Mutating a nanobody against a Rhizobium aldolase

An aspartate sits on a helix, its negative charge set among histidines, phenylalanines and a nearby arginine. It marks the site studied here on 2,4-dihydroxyhept-2-ene-1,7-dioic acid aldolase from Rhizobium sp. Root1204. All structures and binding outcomes below come from computed predictions, and none has been measured.

Target sequence, possibly one domain of the enzyme: MREATTRFATENGQKYLTQLCKHFAHKIDVTQSGDQGELRFSCGTGYLKAKSDGLHIRVLSPDDTNLNDTKSVIEDHLLRFAFRENAGPLVWYPVGSATVNFLEDKDDQD

Starting nanobody: QVQLVESGGGLVQVGGSLRLSCVVSGSIDEIPGTGWYRQAPGKRREMVADIIGGGDPRYAGSVKGRFTISRDNAKKTSYLQMNNVKPEDTGVYYCRLTDYGVYWGQGTQVTVSS

Predicted structure:
Amino acid sequence: MREATTRFATENGQKYLTQLCKHFAHKIDVTQSGDQGELRFSCGTGYLKAKSDGLHIRVLSPDDTNLNDTKSVIEDHLLRFAFRENAGPLVWYPVGSATVNFLEDKDDQD
Amino acid sequence: QVQLVESGGGLVQVGGSLRLSCVVSGSIDEIPGTGWYRQAPGKRREMVADIIGGGDPRYAGSVKGRFTISRDNAKKTSYLQMNNVKPEDTGVYYCRLTDYGVYWGQGTQVTVSS
């Protein structure tokens, strides 16, 4: 299995998590529970977590080709929904080079 | 079923121009991302240009200032305007689109001659 993580810095993480889950729910298996979501594409699975510092995303896929496809599907839709924020492309970190812990909230002071 | 059809490839002289088009065949809801890739003989497929979400177009360094990507969302069509082409631009050009998955076209050959 291949894995990568990213964080979309935004105050609207919960909004985008809900938009992504609603958008994909008609075509793929989607689970949403509060501030967490799971998107099960044929190319891989996206795990979403809304935190105070943004939307944290982890993708898991069987190989590098499928991993890149899963990244692209999630990123392209997220940036479309977030067009008003004028965000550039996401930066993805493979497992084992993580300088940022996207799925663990180390800086959440709430 | 979604298919992508590239057109506009062919033979072009060094310094000339071509416009590539990529039209969606089939039913698709939305295209939040589009891109053009190329593959020269014996090399890996490389990104040439893309537009992701609502962001600005991005370009490989080797084509910046010479190529322009654009799209017409109403026609579900992506374009690559190739100006001032060089011999190193020779290759098969593929369009790439995203929806609920990633879709690739069959490719169109561009050959730059002296």
């Amino acid at each position: 299995m291949r894995e990568a993580t990213t964080r979309f810095a935004t105050e609207n993480g919960q909004k985008y998590l809900t938009q992504l889950c609603k958008h994909f729910a008609h075509k793929i298996d989607v689970t949403q529970s509060g501030d967490q979501g799971e998107l099960r594409f044929s190319c891989g699975t996206g795990y979403l977590k809304a935190k105070s510092d943004g939307l944290h995303i982890r993708v898991l896929s069987p190989d590098d080709t499928n991993l890149n496809d899963t990244k692209s599907v999630i990123e392209d839709h997220l940036l479309r929904f977030a067009f008003r924020e004028n965000a550039g492309p996401l930066v993805w970190y493979p497992v084992g080079s993580a300088t940022v812990n996207f799925l663990e909230d180390k800086d959440d002071q709430d | 079923q979604v298919q992508l059809v590239e057109s506009g490839g062919g033979l072009v002289q060094v310094g000339g121009s071509l416009r590539l088009s990529c039209v969606v065949s089939g039913s698709i809801d939305e295209i939040p991302g589009t891109g053009w890739y190329r593959q020269a003989p014996g090399k890996r497929r490389e990104m040439v240009a893309d537009i992701i979400g609502g962001g600005d177009p991005r370009y490989a360094g080797s084509v910046k200032g010479r190529f322009t990507i654009s799209r017409d969302n109403a026609k579900k069509t992506s374009y690559l305007q190739m100006n001032n082409v060089k011999p190193e631009d020779t290759g098969v050009y593929y369009c790439r689109l995203t929806d609920y998955g990633v879709y690739w076209g069959q490719g169109t050959q561009v050959t730059v001659s002296s």

Numbering runs sequentially along each chain and follows no antibody scheme. The aspartate is the target's D76, and the nanobody's P32, I52 and T98 initially rest against it. Each design is compared with the parent sequence, meaning the best one so far. Mutated residues always belong to the nanobody.

1. What does I52->T + G53->S do in CDR2? The design is predicted to bind far more weakly, and the parent sequence stays. I52 lies against the target's D76, while G53 grazes D76, L79 and R80. The mutant cannot be placed reliably. Losing hydrophobic surface at 52 or crowding the glycine's space could each be responsible.

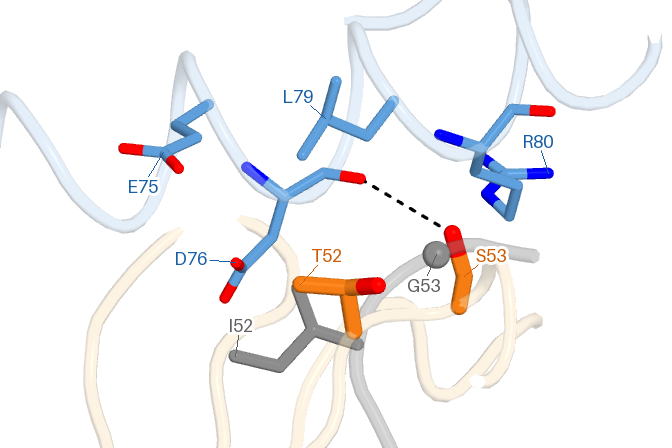
I52->T + G53->S near target E75, D76, L79 and R80, with old side chains gray, new ones orange and target residues blue. The close-ups each come from a single predicted structure, whose polar contacts are dashed; the discussion ignores those that don't recur across predictions.

2. How does P32->F + G33->V + Y100->N fare across CDR1 and CDR3? Binding is predicted to be tighter, and all three mutations enter the parent sequence. V33 presses on the target's D76, which glycine hardly reached, perhaps filling a gap. Yet F32 has no consistent partner where proline met target D76, H77 and R80, and N100 only brushes F24 and K27, where tyrosine packed. The nanobody's E30 also loses its salt bridge to R80. The contacts explain this gain poorly.

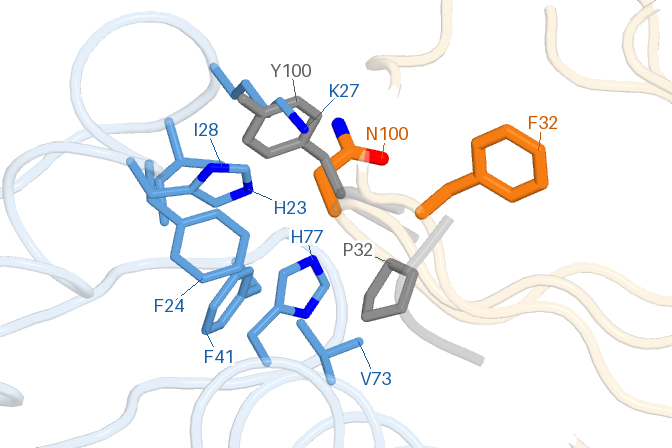
Y100->N + P32->F with target H23, F24, K27 and H77.

3. What follows from D29->Q + R58->K + N100->M, one in each CDR? Predicted binding is about the same, so the parent sequence is kept. Q29 gives up aspartate's salt bridge to the target's K27, and position 58 stays peripheral. M100 settles against target K27 and I28, and the nanobody's F32 reaches F81. Added packing may offset the lost charge pair.

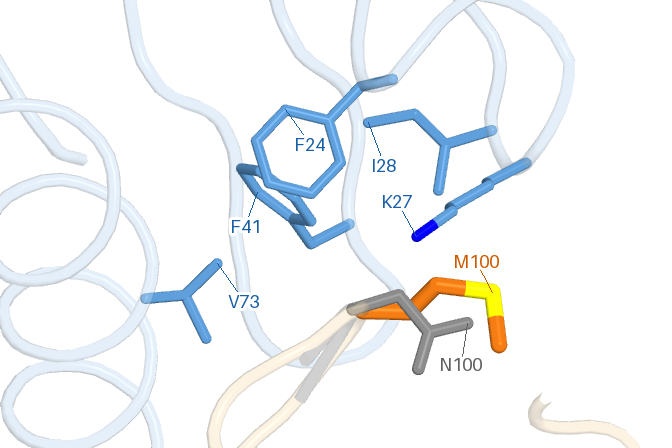
N100->M beside target F24, K27 and I28.

4. How does the nanobody respond to I31->L + T98->S, in CDR1 and CDR3? It is predicted to bind more tightly, and both mutations carry forward. S98 keeps threonine's hydrogen bond to the target's D76 but stops packing on V73, while L31 loses a faint touch on R80. Elsewhere the nanobody's F32, V33 and D99 gain packing on target F81, H77 and K27 respectively, though its R96 loses a hydrogen bond to S72. Shedding a methyl group may let the loops settle, but neither mutation is tested alone.

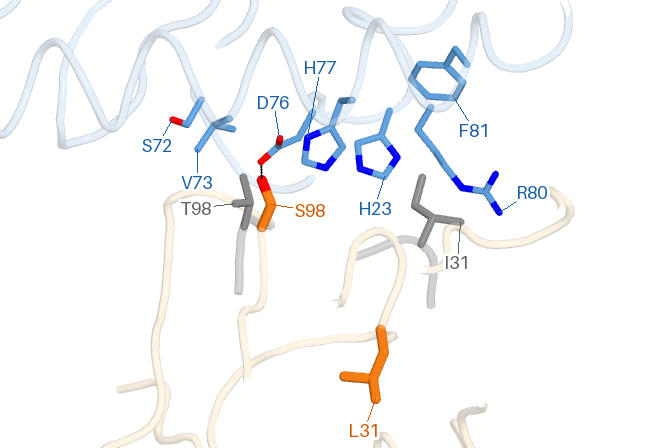
T98->S + I31->L with target V73, D76, H77 and R80.

5. What happens with I52->T + N100->Y, in CDR2 and CDR3? Much weaker binding is predicted, and neither is kept. In the parent sequence I52 leans on the target's R80, and N100 skims K27, I28 and F41. The mutant has no dependable arrangement. Tyrosine fitted at 100 in the starting nanobody, which casts more suspicion on T52, though the surroundings have since changed.

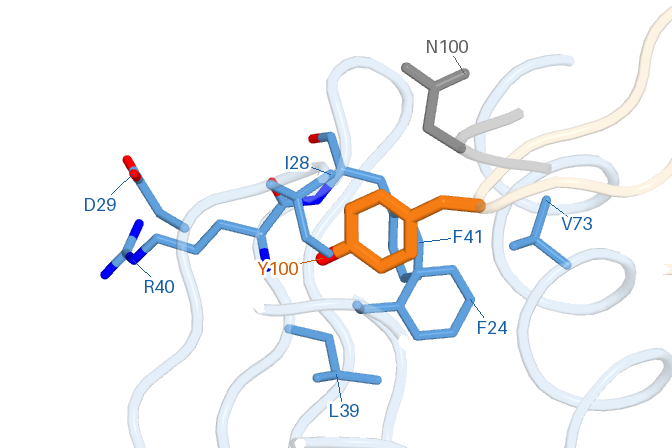
N100->Y laid onto the earlier pose, near target F24, I28 and F41.

6. Where does F32->V + D99->Y lead, in CDR1 and CDR3? This design is predicted to bind more weakly and is set aside. F32 now spans the target's H23, H77, R80 and F81, whereas the shorter valine reaches only R80. Y99 still lies against target K27 but cannot form aspartate's salt bridge. Both aromatic packing and charge pairing suffer, so either may account for the drop.

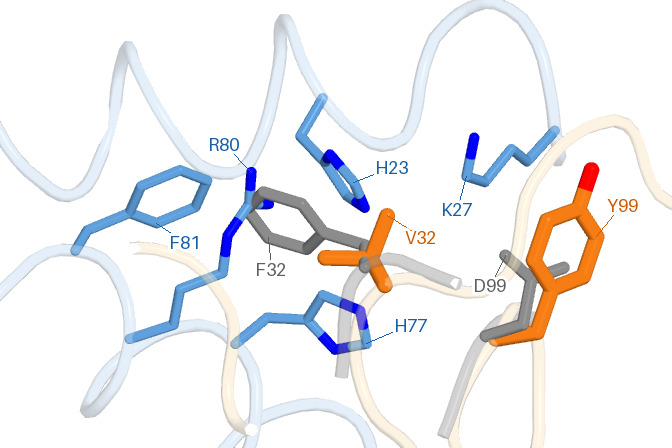
D99->Y + F32->V with target H23, K27, H77, R80 and F81.

7. What comes of T34->I + V102->I, in CDR1 and CDR3? The prediction is tighter binding, and this becomes the parent sequence. V102 meets only the target's D69, while isoleucine, one carbon larger, also covers S72 and V73. The nanobody's D99 loses packing on K27 but keeps its salt bridge. Broader coverage of the helix is a plausible cause, although position 34, with no regular target contact before or after, could help indirectly.

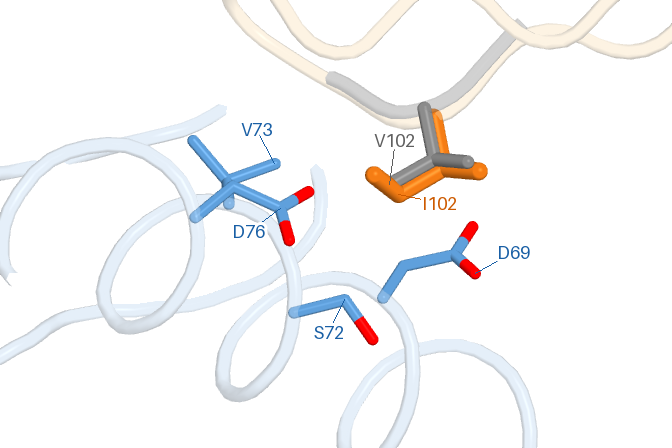
V102->I against target D69, S72 and V73.

8. What is the effect of E30->T + G101->V, in CDR1 and CDR3? Predicted binding weakens, leaving the parent sequence in place. T30 loses a marginal touch on the target's H23. V101 only grazes V73, as glycine did, along with S42, and the nanobody's I52 gains packing on L79. These small shifts do not explain the result, though a branched residue might restrict a loop that needs glycine's freedom.

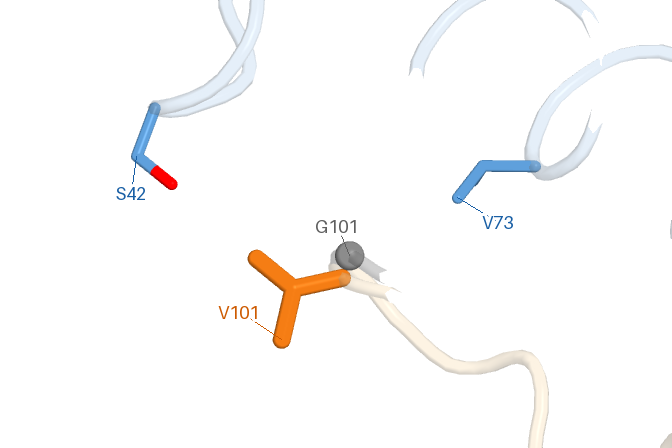
G101->V near target S42 and V73.

9. How does V33->T + R58->Q turn out, in CDR1 and CDR2? It is predicted to bind far more weakly and is dropped. T33 leaves the target's D76 and just brushes R80, and the neighboring F32 comes away from target H23, H77 and F81. The nanobody gains a salt bridge from D29 to K27 and a backbone hydrogen bond from L31 to R80, to no avail. Position 58 has no lasting contact either way, so swapping a methyl for a hydroxyl at 33 is the likelier cause.

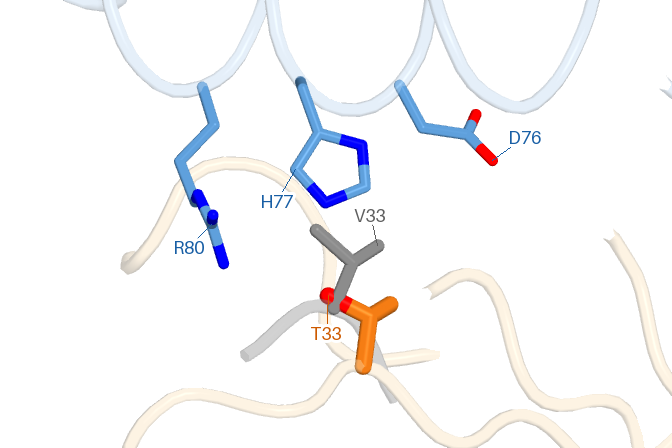
V33->T beside target D76, H77 and R80.

10. What about F32->H + I52->E + I102->F, spread over the three CDRs? Binding is expected to be much weaker, so none is retained. The parent residues pack on the target's H23, H77 and F81 (F32), R80 (I52), and D69, S72 and V73 (I102). The mutant finds no trustworthy placement, even though glutamate could in principle pair with R80. Added polarity at 32 or 52 and bulk at 102 are all possible causes.

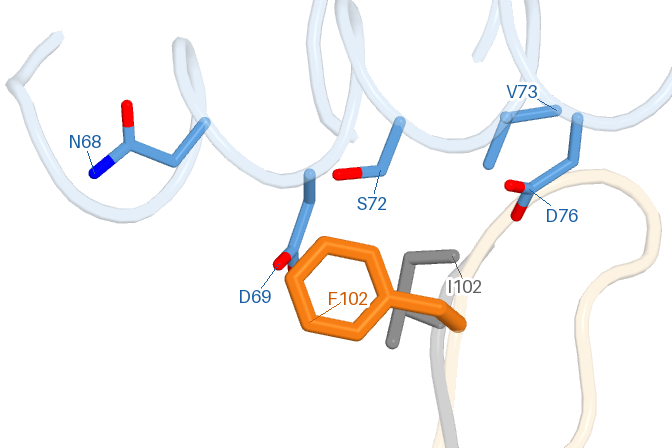
I102->F laid onto the earlier pose, by target D69, S72 and V73.

11. What does D29->K + D99->I bring to CDR1 and CDR3? The nanobody is predicted to bind far more weakly, and the parent sequence stands. I99 trades the salt bridge to the target's K27 for glancing contacts with F24, V73 and H77. K29 loses a light touch on H26, and the nanobody's F32 slips off F81. Removing acids and adding a positive charge probably suits the region around K27 poorly.

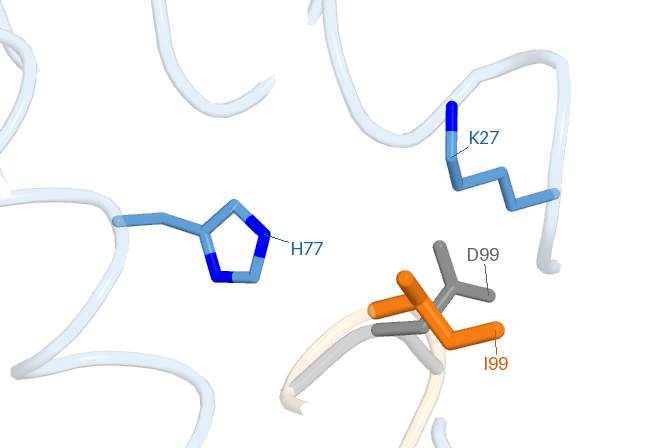
D99->I with target K27 and H77.

12. How is binding affected by R58->K + S98->R, in CDR2 and CDR3? It is predicted to be far weaker, and the design is discarded. S98's hydroxyl bonds to the target's D76, and with arginine there the complex cannot be modelled with confidence. Position 58 is off the interface, and lysine was tolerated there in design 3. This points to arginine's bulk, despite a charge that complements D76.

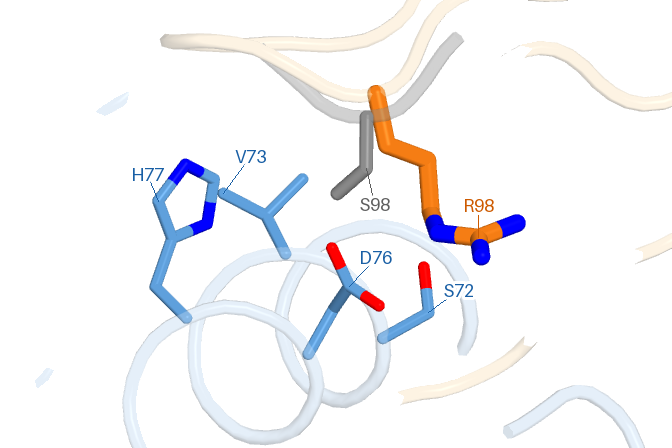
S98->R among target S72, V73, D76 and H77.

13. What results from S98->G + D99->P within CDR3? A large weakening is predicted, so the parent sequence remains. Glycine lacks the hydroxyl that bonds to the target's D76, and proline lacks the charge that pairs with K27. Both may also reshape the loop. No reliable binding position emerges, and their effects cannot be separated.

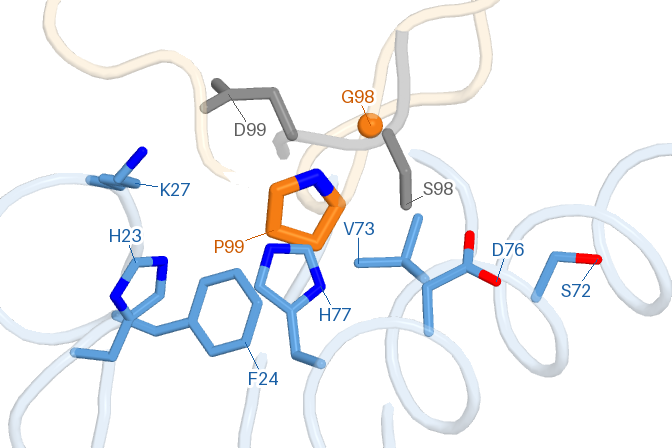
D99->P + S98->G laid onto the earlier pose, near target K27 and D76.

14. How does R96->P + S98->R + N100->T play out in CDR3? This design is predicted to bind much more weakly and goes no further. P96 forfeits arginine's salt bridge to the target's D76. In a shifted pose, R98 lies against D76 but hydrogen-bonds to S72, and T100 packs on F24, K27 and I28. The nanobody's L31 engages R80, while its F32 leaves H23, H77 and F81. The new contacts apparently cannot replace the old anchors.

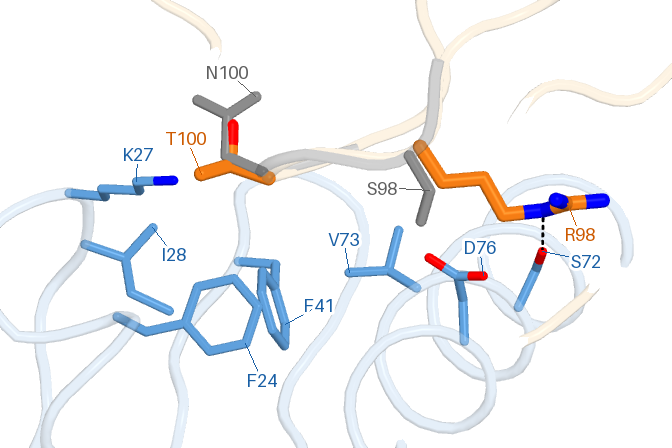
N100->T + S98->R with target F24, K27, I28, S72 and D76.

15. What changes with F32->Y + I102->V, in CDR1 and CDR3? Far weaker binding is predicted, and both mutations are rejected. Y32 keeps phenylalanine's partners, the target's H23, H77 and F81, while V102 withdraws from S72 and V73 to touch only D69. Valine served in earlier parent sequences, so the contacts hardly explain so large a drop. Burying tyrosine's hydroxyl might add a cost.

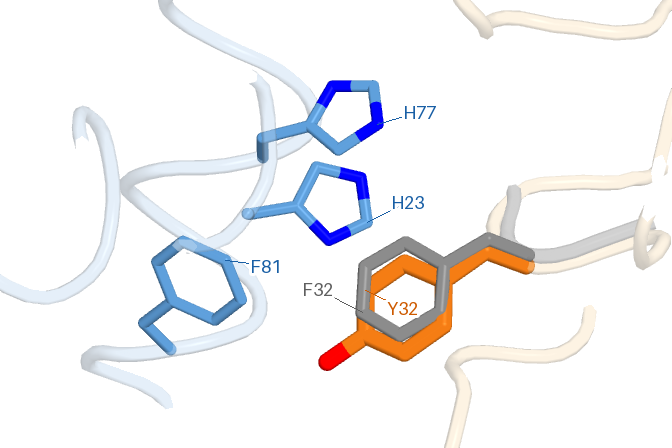
F32->Y beside target H23, H77 and F81.

16. How do things go with V33->A + I52->L, in CDR1 and CDR2? The design is predicted to bind more weakly and is not carried forward. A33 still rests on the target's D76, with less surface to offer. L52 leaves R80 and merely skirts D76 and L79. Both remain nonpolar, which suggests that size or branching matters too.

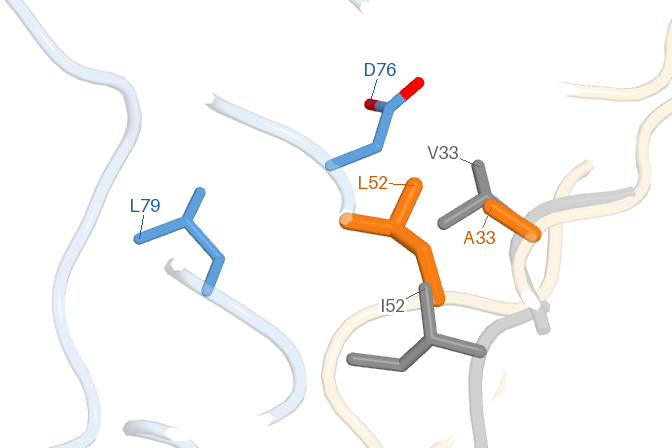
I52->L + V33->A near target D76 and L79, with the old binder laid onto the new pose.

17. What does I52->T + S98->R yield, in CDR2 and CDR3? Predicted binding is much weaker, and the parent sequence is unchanged. The mutations replace the isoleucine against the target's R80 and the serine bonded to D76, and the mutant's position is uncertain. Each mutation accompanies a large loss wherever it appears, though neither appears alone.

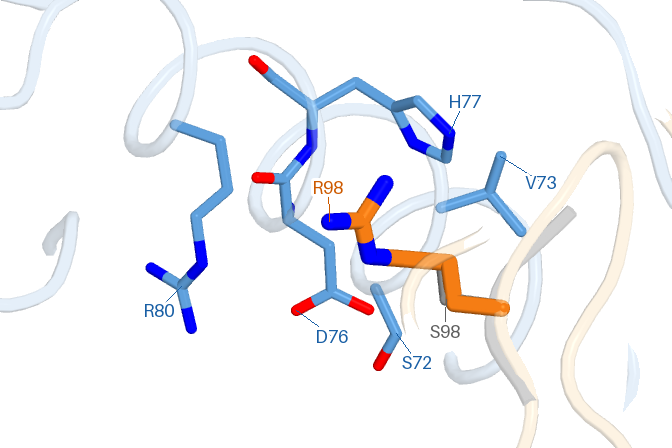
S98->R laid onto the earlier pose, by target S72, D76 and H77.

The best overall is design 7, carrying I31->L + P32->F + G33->V + T34->I + T98->S + Y100->N + V102->I. It is predicted to bind far more tightly than the starting nanobody, with a confidently modelled interface.

Final sequence: QVQLVESGGGLVQVGGSLRLSCVVSGSIDELFVIGWYRQAPGKRREMVADIIGGGDPRYAGSVKGRFTISRDNAKKTSYLQMNNVKPEDTGVYYCRLSDNGIYWGQGTQVTVSS

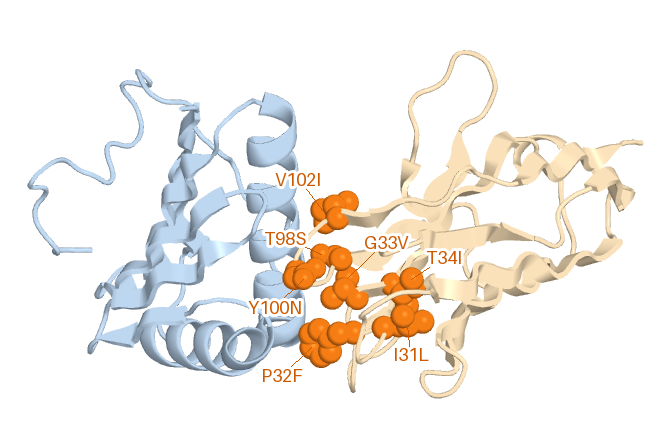
The final complex, target pale blue and nanobody pale orange, with side chains that differ from the start as orange spheres.

What does this target want from a binder? The predictions favor surrounding its D76 with a salt bridge from R96, a small hydrogen-bond donor in S98 and nonpolar packing from V33. They also favor phenylalanine at 32 against the target's H23, H77 and F81, isoleucine at 52 against R80, aspartate at 99 opposite K27, and isoleucine at 102 along D69, S72 and V73. Nanobody positions 58 and 100 seem more forgiving.

The predictions disfavor more polar residues at 32, 33 or 52, arginine at 98, proline in place of R96 or D99, and other losses of the acid at 99. Because every design combines mutations, these preferences are inferences from recurring patterns and modelled contacts.